Engineer: Which surface of the target does this antibody Fv cover?

Analyst: It lies across the strands of bacterial small ribosomal subunit protein bS16, reaching nearby loops and a helix. The structures and binding effects we discuss may be plausible, but they are computed, not measured.

Engineer: The target sequence is: MTVIRLTRMGRNKKPFYRIVVTDSRKRRDSGWIESIGYFNPVVEPKVLKIDEERYNYWLSVGAKPSEKVKKLASK

The starting binder is: VH: EVQLVQSGAEVKKPGSSVKVSCKASGYTLTGYRIHWVRQAPGQSLEWIGYIFPRANIKDYNQKFKNRATLTVDNPTNTAYMELSSLRSEDTAFYYCVNQGGELYYWGQGTLVTVSS VL: DIQLTQSPSTLSASVGDRVTITCRASESNIFVIFLDVTWFQQKPGKAPKLLMYATDNLASGVPSRFSGSGSGTEFTLTISSLQPDDFATYYCQQEFFQKWSFGQGTKVEVK

The two are predicted to dock like this:
């Protein structure tokens, strides 16, 4: 199943995130299919960048966004 | 284990095209991004672009957008980089690079020499 | 568009020296805080080899004398005690929305 979720960026487990498309059945060491956004929730205003064209493509082919990603993508 | 084996060296004339192949073993290419990078002798690494067939996406460095074409042949598990309208400045080693998240696997490189 | 500049371009050193290579990003927009750097080692006639990923993580099989650090626009690769096998060229690289750019390289050569 293809999902769209947040993953922490790999440095000191800081609360910076990539928004990634991944296969929920793949092991973590297989990586992700595509990084389509970035999110920093700890600054004000929060920093968010989503590639909307890529997001909409993945939705059109049946990818399942997490609840957090849905909220971020809707604003 | 991922292994990327590239086609052999090529000598080309200005104005022609070259197509470098990159055959994967240990993985099915369509499930992963394949990047292409070149390096002129004694020079820096330069990103050309990538292809990810499962995602139906290709993207290119703007410098190469009009001359480079990236493809994957699923039956042979082989990626290709074609560069057209060759110039002497295109003389370089061309590498395919498989990226899985934060891990990188490089092909051995293909020397393309462009001379009259 | 993110450009990476390494310093120095060439570094002369002896076995046992502590070596530091700097990689600076030119981009100053609000997305620079997401920048991670990958380090590659390249020896003459060979493809680049993954050395460090995500700024400070050693790749498999890389000796612990290598370390990475940095954030924002400035990143470093450090070799705590240079060994004969470490004379090579080092490249930093970044990825942003799957687009790559490379630093121009730092050649570490015998003094």
């Amino acid at each position: 199943m293809t999902v769209i979720r947040l993953t922490r960026m790999g440095r000191n487990k800081k609360p910076f995130y990539r928004i990634v498309v991944t296969d929920s059945r793949k092991r973590r060491d297989s990586g992700w299919i595509e990084s389509i956004g970035y999110f920093n929730p700890v600054v004000e205003p929060k920093v968010l960048k989503i590639d909307e064209e890529r997001y909409n493509y993945w939705l059109s082919v049946g990818a399942k966004p997490s609840e957090k990603v849905k909220k971020l993508a809707s604003k | 284990e991922v292994q990327l084996v590239q086609s052999g060296a090529e000598v080309k004339k200005p104005g022609s095209s070259v197509k470098v192949s990159c055959k994967a073993s240990g993985y099915t290419l369509t499930g992963y991004r394949i990047h292409w990078v070149r390096q002129a002798p004694g020079q820096s690494l330069e990103w050309i672009g990538y292809i990810f067939p499962r995602a139906n996406i290709k993207d290119y460095n703007q410098k190469f957008k009009n001359r480079a074409t990236l493809t994957v042949d699923n039956p042979t598990n082989t990626a290709y980089m074609e560069l057209s309208s060759l110039r002497s400045e295109d003389t370089a080693f061309y590498y395919c690079v498989n990226q899985g998240g934060e891990l990188y696997y490089w092909g051995q490189g293909t020397l393309v020499t462009v001379s009259s | 568009d993110i450009q990476l500049t390494q310093s120095p371009s060439t570094l002369s050193a002896s076995v046992g020296d502590r070596v530091t290579i700097t990689c600076r990003a030119s981009e100053s927009n609000i997305f620079v805080i997401f920048l991670d750097v990958t380090w590659f080692q390249q020896k003459p006639g060979k493809a680049p080899k993954l050395l460090m990923y995500a700024t400070d993580n050693l790749a498999s099989g890389v000796p612990s004398r290598f370390s990475g650090s940095g954030s924002g626009t400035e990143f470093t690769l450090t070799i705590s005690s240079l060994q004969p096998d470490d004379f090579a060229t080092y490249y930093c690289q970044q990825e942003f929305f799957q687009k790559w750019s490379f630093g121009q390289g730092t050649k570490v050569e015998v003094k």

Numbering runs sequentially along each chain. H: and L: mark the binder's heavy and light chains, and unprefixed residues are the target's. Each variant is made from the baseline, the best design so far. What happens with L:L35D and L:D36W, in CDR-L1?

Analyst: L:Leu35 only grazes Arg11, while L:Asp36 forms a salt bridge with it. Predicted binding is weaker, and the variant has no reliable placement on the target. Replacing the bridging acid with a bulky ring may be costly, but the two substitutions can't be separated.

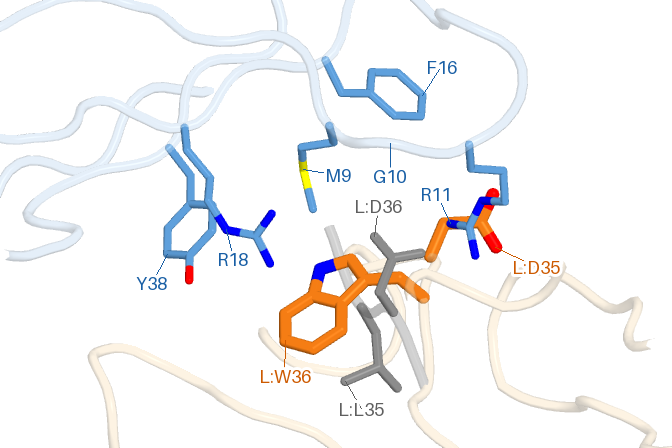
L:D36W and L:L35D overlaid on the baseline pose near Arg11 and Arg18, with old side chains gray, new ones orange and target residues blue. In every panel, a dashed line is a polar contact in that particular model; the discussion ignores those that don't recur across predictions.

Engineer: What about H:R33L with L:F34V?

Analyst: H:Arg33, in CDR-H1, hydrogen-bonds to the backbone of Ile33. L:Phe34 nestles among Met9, Phe16, Tyr38, Phe39, Asn40 and Val47. Computed binding goes down, with no trustworthy pose. Leucine's side chain cannot hydrogen-bond and valine is probably too small for that largely hydrophobic patch, so either could be responsible.

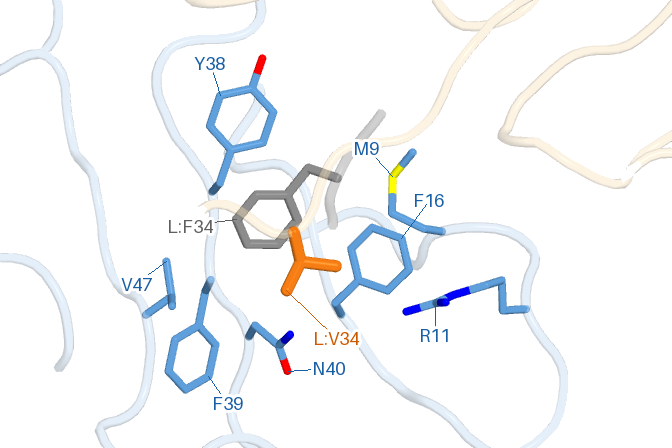
L:F34V beside Met9, Phe16, Tyr38 and Val47.

Engineer: And H:F52L with L:E95K?

Analyst: H:Phe52, in CDR-H2, rests against Ile33, and L:Glu95, in CDR-L3, brushes Tyr38. The pair makes predicted binding weaker and leaves the pose uncertain. An added positive charge may suit this arginine-bearing surface poorly, though the lysine is not tested alone.

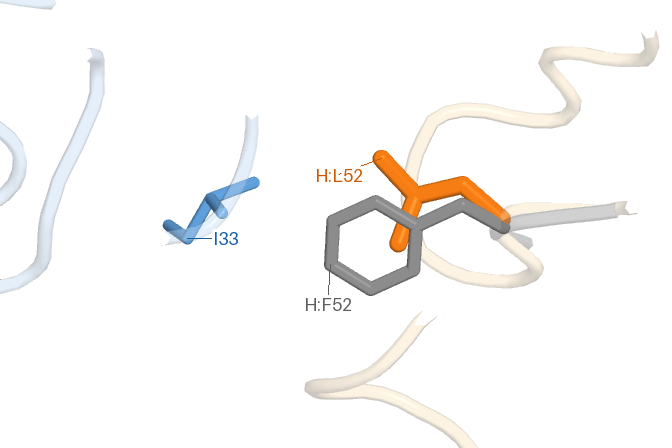
H:F52L overlaid on the baseline pose beside Ile33.

Engineer: What does H:Y32G do on its own?

Analyst: H:Tyr32, in CDR-H1, has just a glancing contact with Lys26. Computed binding stays about the same. Glycine makes no lasting contact, and elsewhere L:Glu95 gains a salt bridge with Arg18. The ring seems to contribute little in this baseline, which we keep.

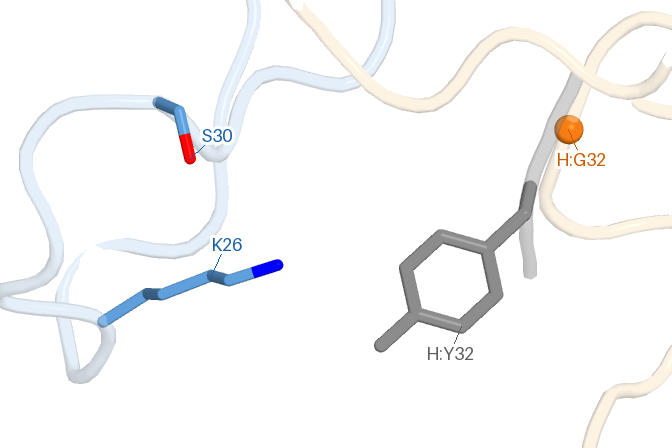
H:Y32G near Lys26 and Ser30.

Engineer: How about H:G100L, in CDR-H3?

Analyst: H:Gly100 skims Ser30 and Gly31. Predicted binding is essentially unchanged. Leucine only skims Gly31 and Trp32, while L:Ile33 loses contact with Asn40. The added bulk apparently finds nothing to fill, so it isn't retained.

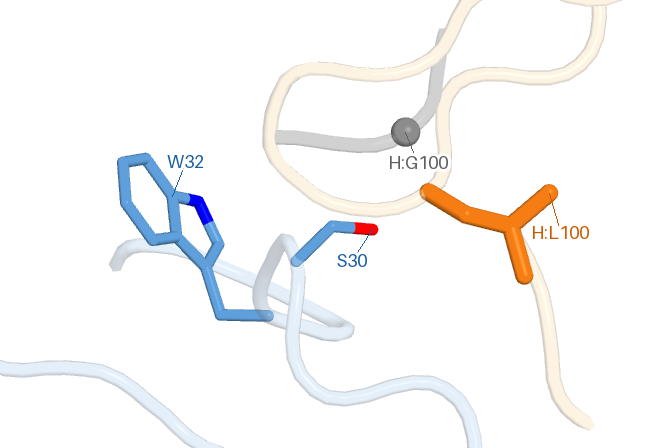
H:G100L near Ser30 and Trp32.

Engineer: Suppose we combine H:A55L, L:F31L and L:Q98L.

Analyst: H:Ala55, in CDR-H2, touches Trp58 and hydrogen-bonds through its backbone to Arg54. L:Phe31, in CDR-L1, lies against Val47 and Lys49. L:Gln98, in CDR-L3, contacts Glu34 and Ser35 and hydrogen-bonds to the Ser35 backbone. Computed binding goes down sharply, and no dependable pose emerges. Crowding at the helix, a lost ring and a lost polar group are all possible causes.

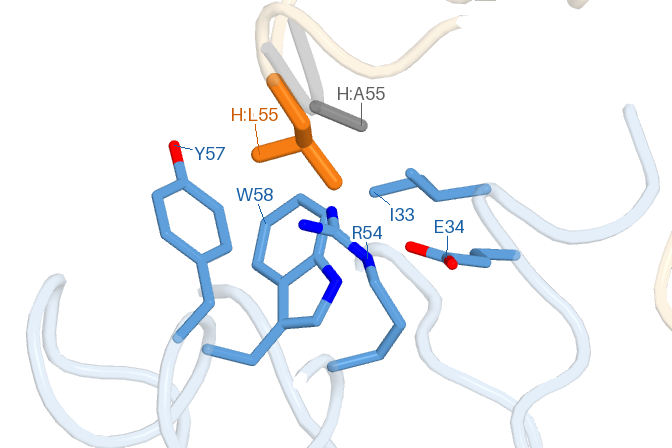
H:A55L overlaid on the baseline pose near Arg54, Tyr57 and Trp58.

Engineer: What comes of L:D56F, in CDR-L2?

Analyst: L:Asp56 hardly reaches Asn12. There is no real change in predicted binding. Phenylalanine settles against Arg11, as aromatic rings often do with arginine, but the contact may only offset the cost of a partly exposed ring. The baseline stands.

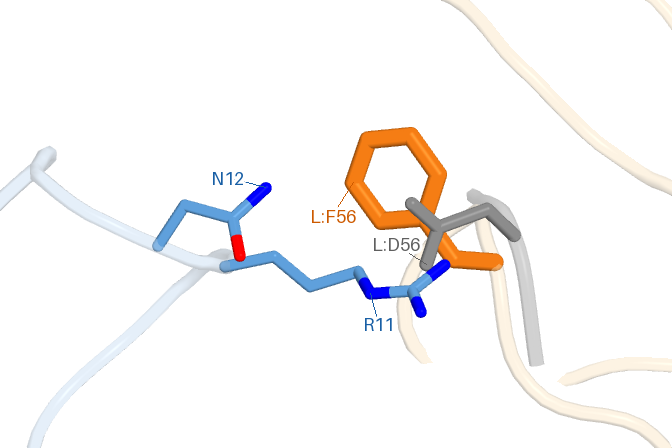
L:D56F near Arg11 and Asn12.

Engineer: And H:G100K together with L:Q98N?

Analyst: H:Gly100 lightly touches Ser30 and Gly31, and L:Gln98 lies along Glu34 and Ser35, bonded to the latter's backbone. Predicted binding is stronger, and this becomes the baseline. Lysine only grazes Asp29 and Ser30, while asparagine keeps the hydrogen bond but sheds the other contacts. A shorter amide might hold that bond with less flexibility, or lysine might be drawn to Asp29. The contacts don't settle it.

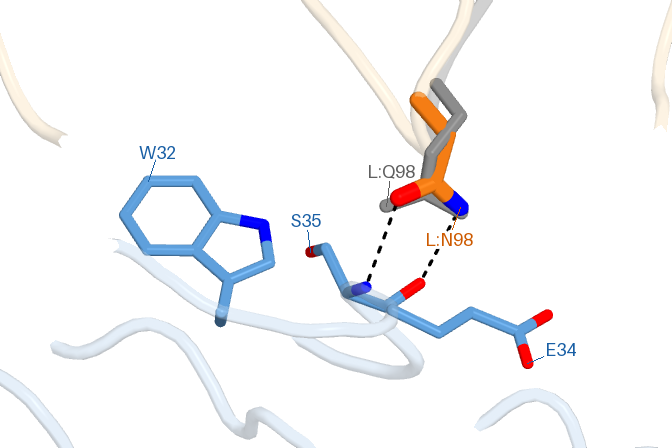
L:Q98N beside Glu34 and Ser35.

Engineer: What if H:F52L is paired with H:I57Y?

Analyst: Both are in CDR-H2, where H:Phe52 touches Ile33 and H:Ile57 now touches Trp58. Computed binding goes up, and both carry forward. Leucine contacts Ile33 and Glu34, and tyrosine lies against Arg54. H:Tyr32 also gains contact with Trp32, while H:Arg54 touches Ile33 and hydrogen-bonds to Thr2. The heavy chain seems to seat more fully, though neither substitution can claim that alone. Leucine is evidently acceptable here, which casts more suspicion on L:E95K in the earlier pair, albeit on a different baseline.

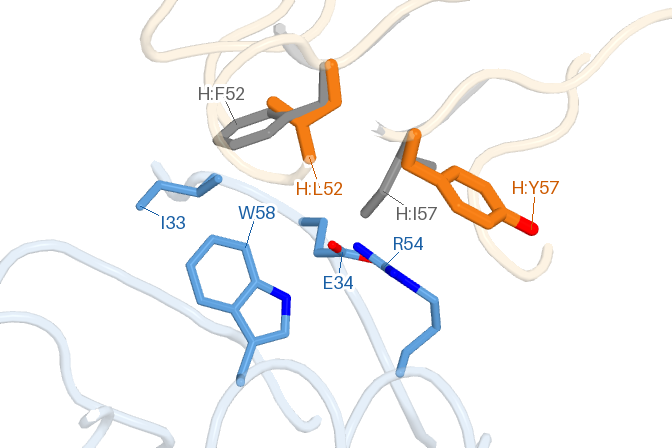
H:F52L and H:I57Y near Ile33, Glu34, Arg54 and Trp58, with the previous binder overlaid on the new pose.

Engineer: What does L:F96G do, in CDR-L3?

Analyst: L:Phe96 leans on Tyr38. Predicted binding is much weaker. Glycine merely brushes Arg18, L:Phe97 loses its backbone hydrogen bond to Tyr38, and L:Ile33 leaves Asn40. New interactions don't compensate: H:Ala55 bonds through its backbone to Tyr57, L:Asp36 meets Met9, and L:Glu95 bridges to Arg18. The ring probably both covers Tyr38 and steadies the loop, which glycine would loosen.

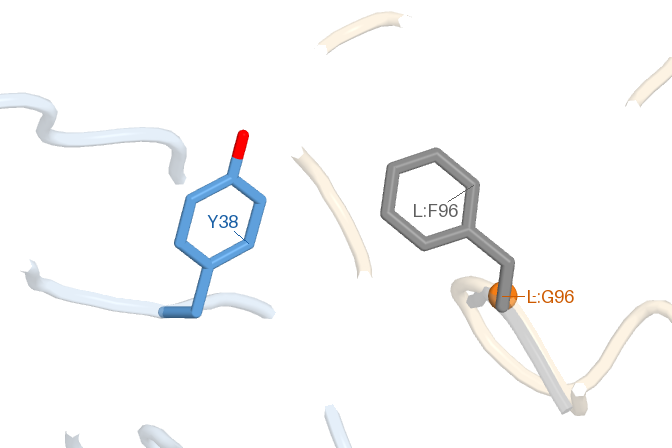
L:F96G beside Tyr38.

Engineer: How does L:D36E fare?

Analyst: In this baseline L:Asp36 only just reaches Met9 and Arg18. Computed binding holds about level. The longer glutamate contacts Met9 and forms a salt bridge with Arg18, but H:Arg33 loses its bond to the Ile33 backbone and H:Arg54 loses contact with Trp58. The gains and losses may cancel, and the baseline keeps aspartate.

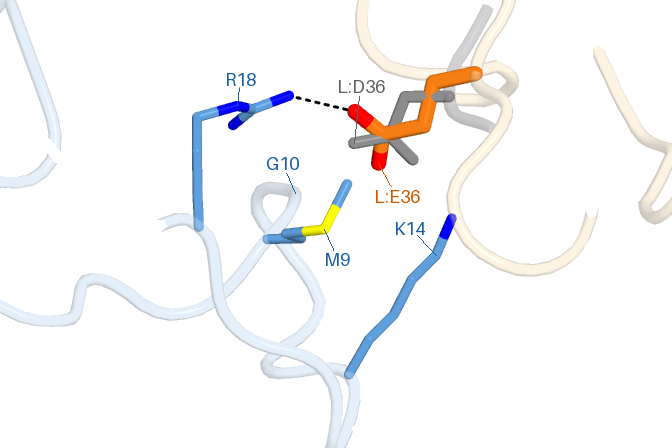
L:D36E near Met9, Gly10 and Arg18.

Engineer: And H:E102Y, in CDR-H3?

Analyst: H:Glu102 rests on Trp32. With tyrosine, predicted binding is stronger, giving a new baseline. It keeps the Trp32 contact and adds a hydrogen bond to Arg18. Elsewhere, H:Arg33 gains contact with Glu34, and L:Asn98 hydrogen-bonds to that residue. Tyrosine likely suits the site by offering a ring to the tryptophan and a hydroxyl to the arginine.

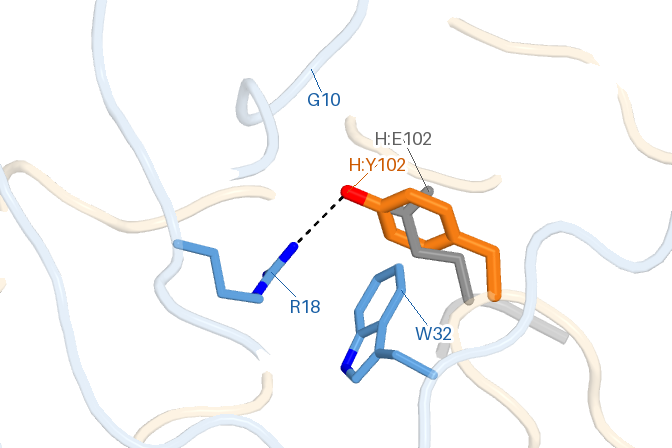
H:E102Y beside Arg18 and Trp32.

Engineer: What about H:G31Y, in CDR-H1?

Analyst: H:Gly31 makes faint contact with Ile33. Computed binding goes down, so glycine stays. Tyrosine does lie against Ile33 and hydrogen-bond to Asp23, but H:Arg33 loses Glu34. The contacts don't clearly explain the drop; perhaps the loop needs glycine's backbone freedom.

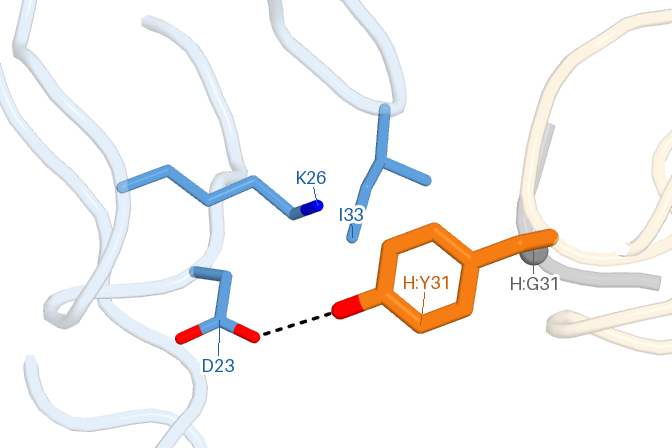
H:G31Y near Asp23, Lys26 and Ile33.

Engineer: What is the effect of H:A55V?

Analyst: H:Ala55 now sits against Tyr57 on the target's helix. Predicted binding comes out weaker. Valine still touches Tyr57, but H:Arg33, H:Leu52 and L:Asn98 all lose their interactions with Glu34. A larger side chain may nudge the binder off that strand, which would also fit the earlier variant with leucine here.

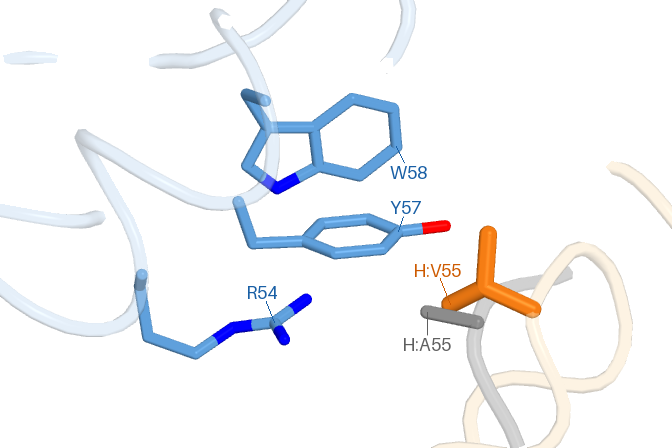
H:A55V beside Arg54, Tyr57 and Trp58.

Engineer: And H:Y57W with H:Y102Q?

Analyst: H:Tyr57 lies against Arg54, and H:Tyr102 touches Trp32 and bonds to Arg18. Down goes computed binding, so both tyrosines remain. Tryptophan contacts Glu53 as well as Arg54. Glutamine keeps Trp32 but lacks the Arg18 bond, and L:Ile33 loses Val47. Giving up the ring at H:102 is a plausible cause, given the comparison with glutamate, but the tryptophan may contribute too.

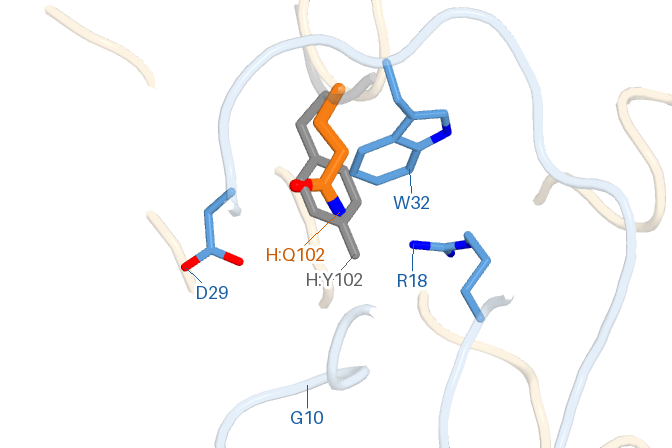
H:Y102Q near Arg18 and Trp32.

Engineer: How do H:L29S, H:R33Q and L:D36E behave together?

Analyst: H:Leu29, in CDR-H1, has no persistent target contact. H:Arg33 bonds to the Ile33 backbone and touches Glu34, and L:Asp36 currently bridges to Arg18. Predicted binding is stronger, and all three enter the baseline.

Serine also stays clear of the target, and glutamine keeps the Ile33 bond without the Glu34 contact. Glutamate keeps the salt bridge, touches Met9 and bonds to the Gly10 backbone. L:Glu95 gains a bridge to Arg18 too. H:Ala55 swaps its close contact with Tyr57 for a backbone hydrogen bond, while H:Arg54 loses Thr2 and Trp58. L:D36E alone was neutral on an earlier baseline, so the benefit may depend on combining it with a residue that preserves the Ile33 bond.

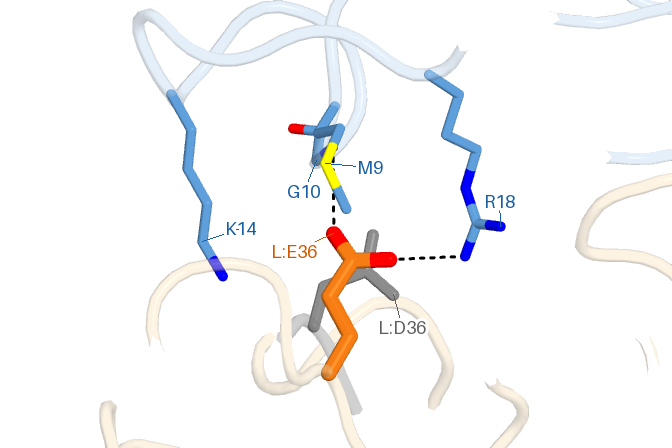
L:D36E beside Met9, Gly10 and Arg18.

Engineer: What happens with L:E36W and L:F96H?

Analyst: L:Glu36 engages Met9, Gly10 and Arg18, and L:Phe96 rests on Tyr38. Computed binding goes down. Tryptophan touches Met9 and Arg18 but makes neither the salt bridge nor the backbone bond. Histidine keeps Tyr38, and L:Phe31 loses Val47. Both variants with tryptophan at L:36 fare worse, suggesting the site prefers an acid, though each includes a second substitution.

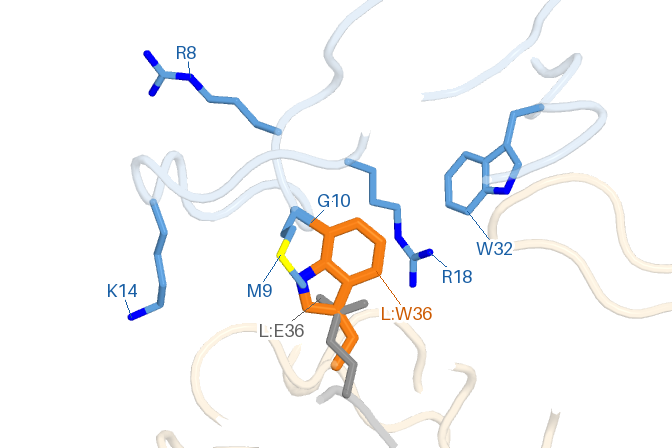
L:E36W near Met9, Gly10 and Arg18.

Engineer: Which design is best overall, then?

Analyst: The one carrying H:L29S, H:R33Q, H:F52L, H:I57Y, H:G100K, H:E102Y, L:D36E and L:Q98N. Its predicted binding is far stronger than the starting design's, and its interface is modelled with confidence.

Its sequence is: VH: EVQLVQSGAEVKKPGSSVKVSCKASGYTSTGYQIHWVRQAPGQSLEWIGYILPRANYKDYNQKFKNRATLTVDNPTNTAYMELSSLRSEDTAFYYCVNQKGYLYYWGQGTLVTVSS VL: DIQLTQSPSTLSASVGDRVTITCRASESNIFVIFLEVTWFQQKPGKAPKLLMYATDNLASGVPSRFSGSGSGTEFTLTISSLQPDDFATYYCQQEFFNKWSFGQGTKVEVK

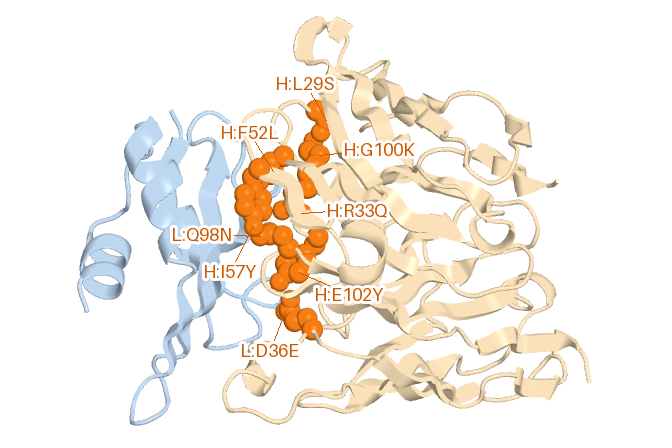
The whole final complex, with the target pale blue, the binder pale orange and side chains that differ from the start as orange spheres.

Engineer: What does this target want from a binder?

Analyst: The predictions favor aromatic rings over the strands around Tyr38. L:Phe34 covers the patch from Met9 to Val47, L:Phe31 meets Val47 and Lys49, and L:Phe96 and L:Phe97 both contact Tyr38. Of these, only L:Phe96 is tested alone. The predictions also favor tyrosine at H:102 against Trp32. The best design has another at H:57 against Arg54, with leucine at H:52 over Ile33.

The favored polar pattern is acids at L:36 and L:95 facing Arg18, with amides at H:33 and L:98 bonding to the backbones of Ile33 and Ser35. That evidence comes mostly from combined substitutions.

The predictions argue against stripping the ring from L:96, enlarging H:Gly31 or H:Ala55 and, less certainly, replacing those acids with tryptophan or lysine. Adding hydrophobic bulk at H:100 or L:56 brings no computed gain, so an extra contact seems worthwhile only when it fits without disturbing the rest.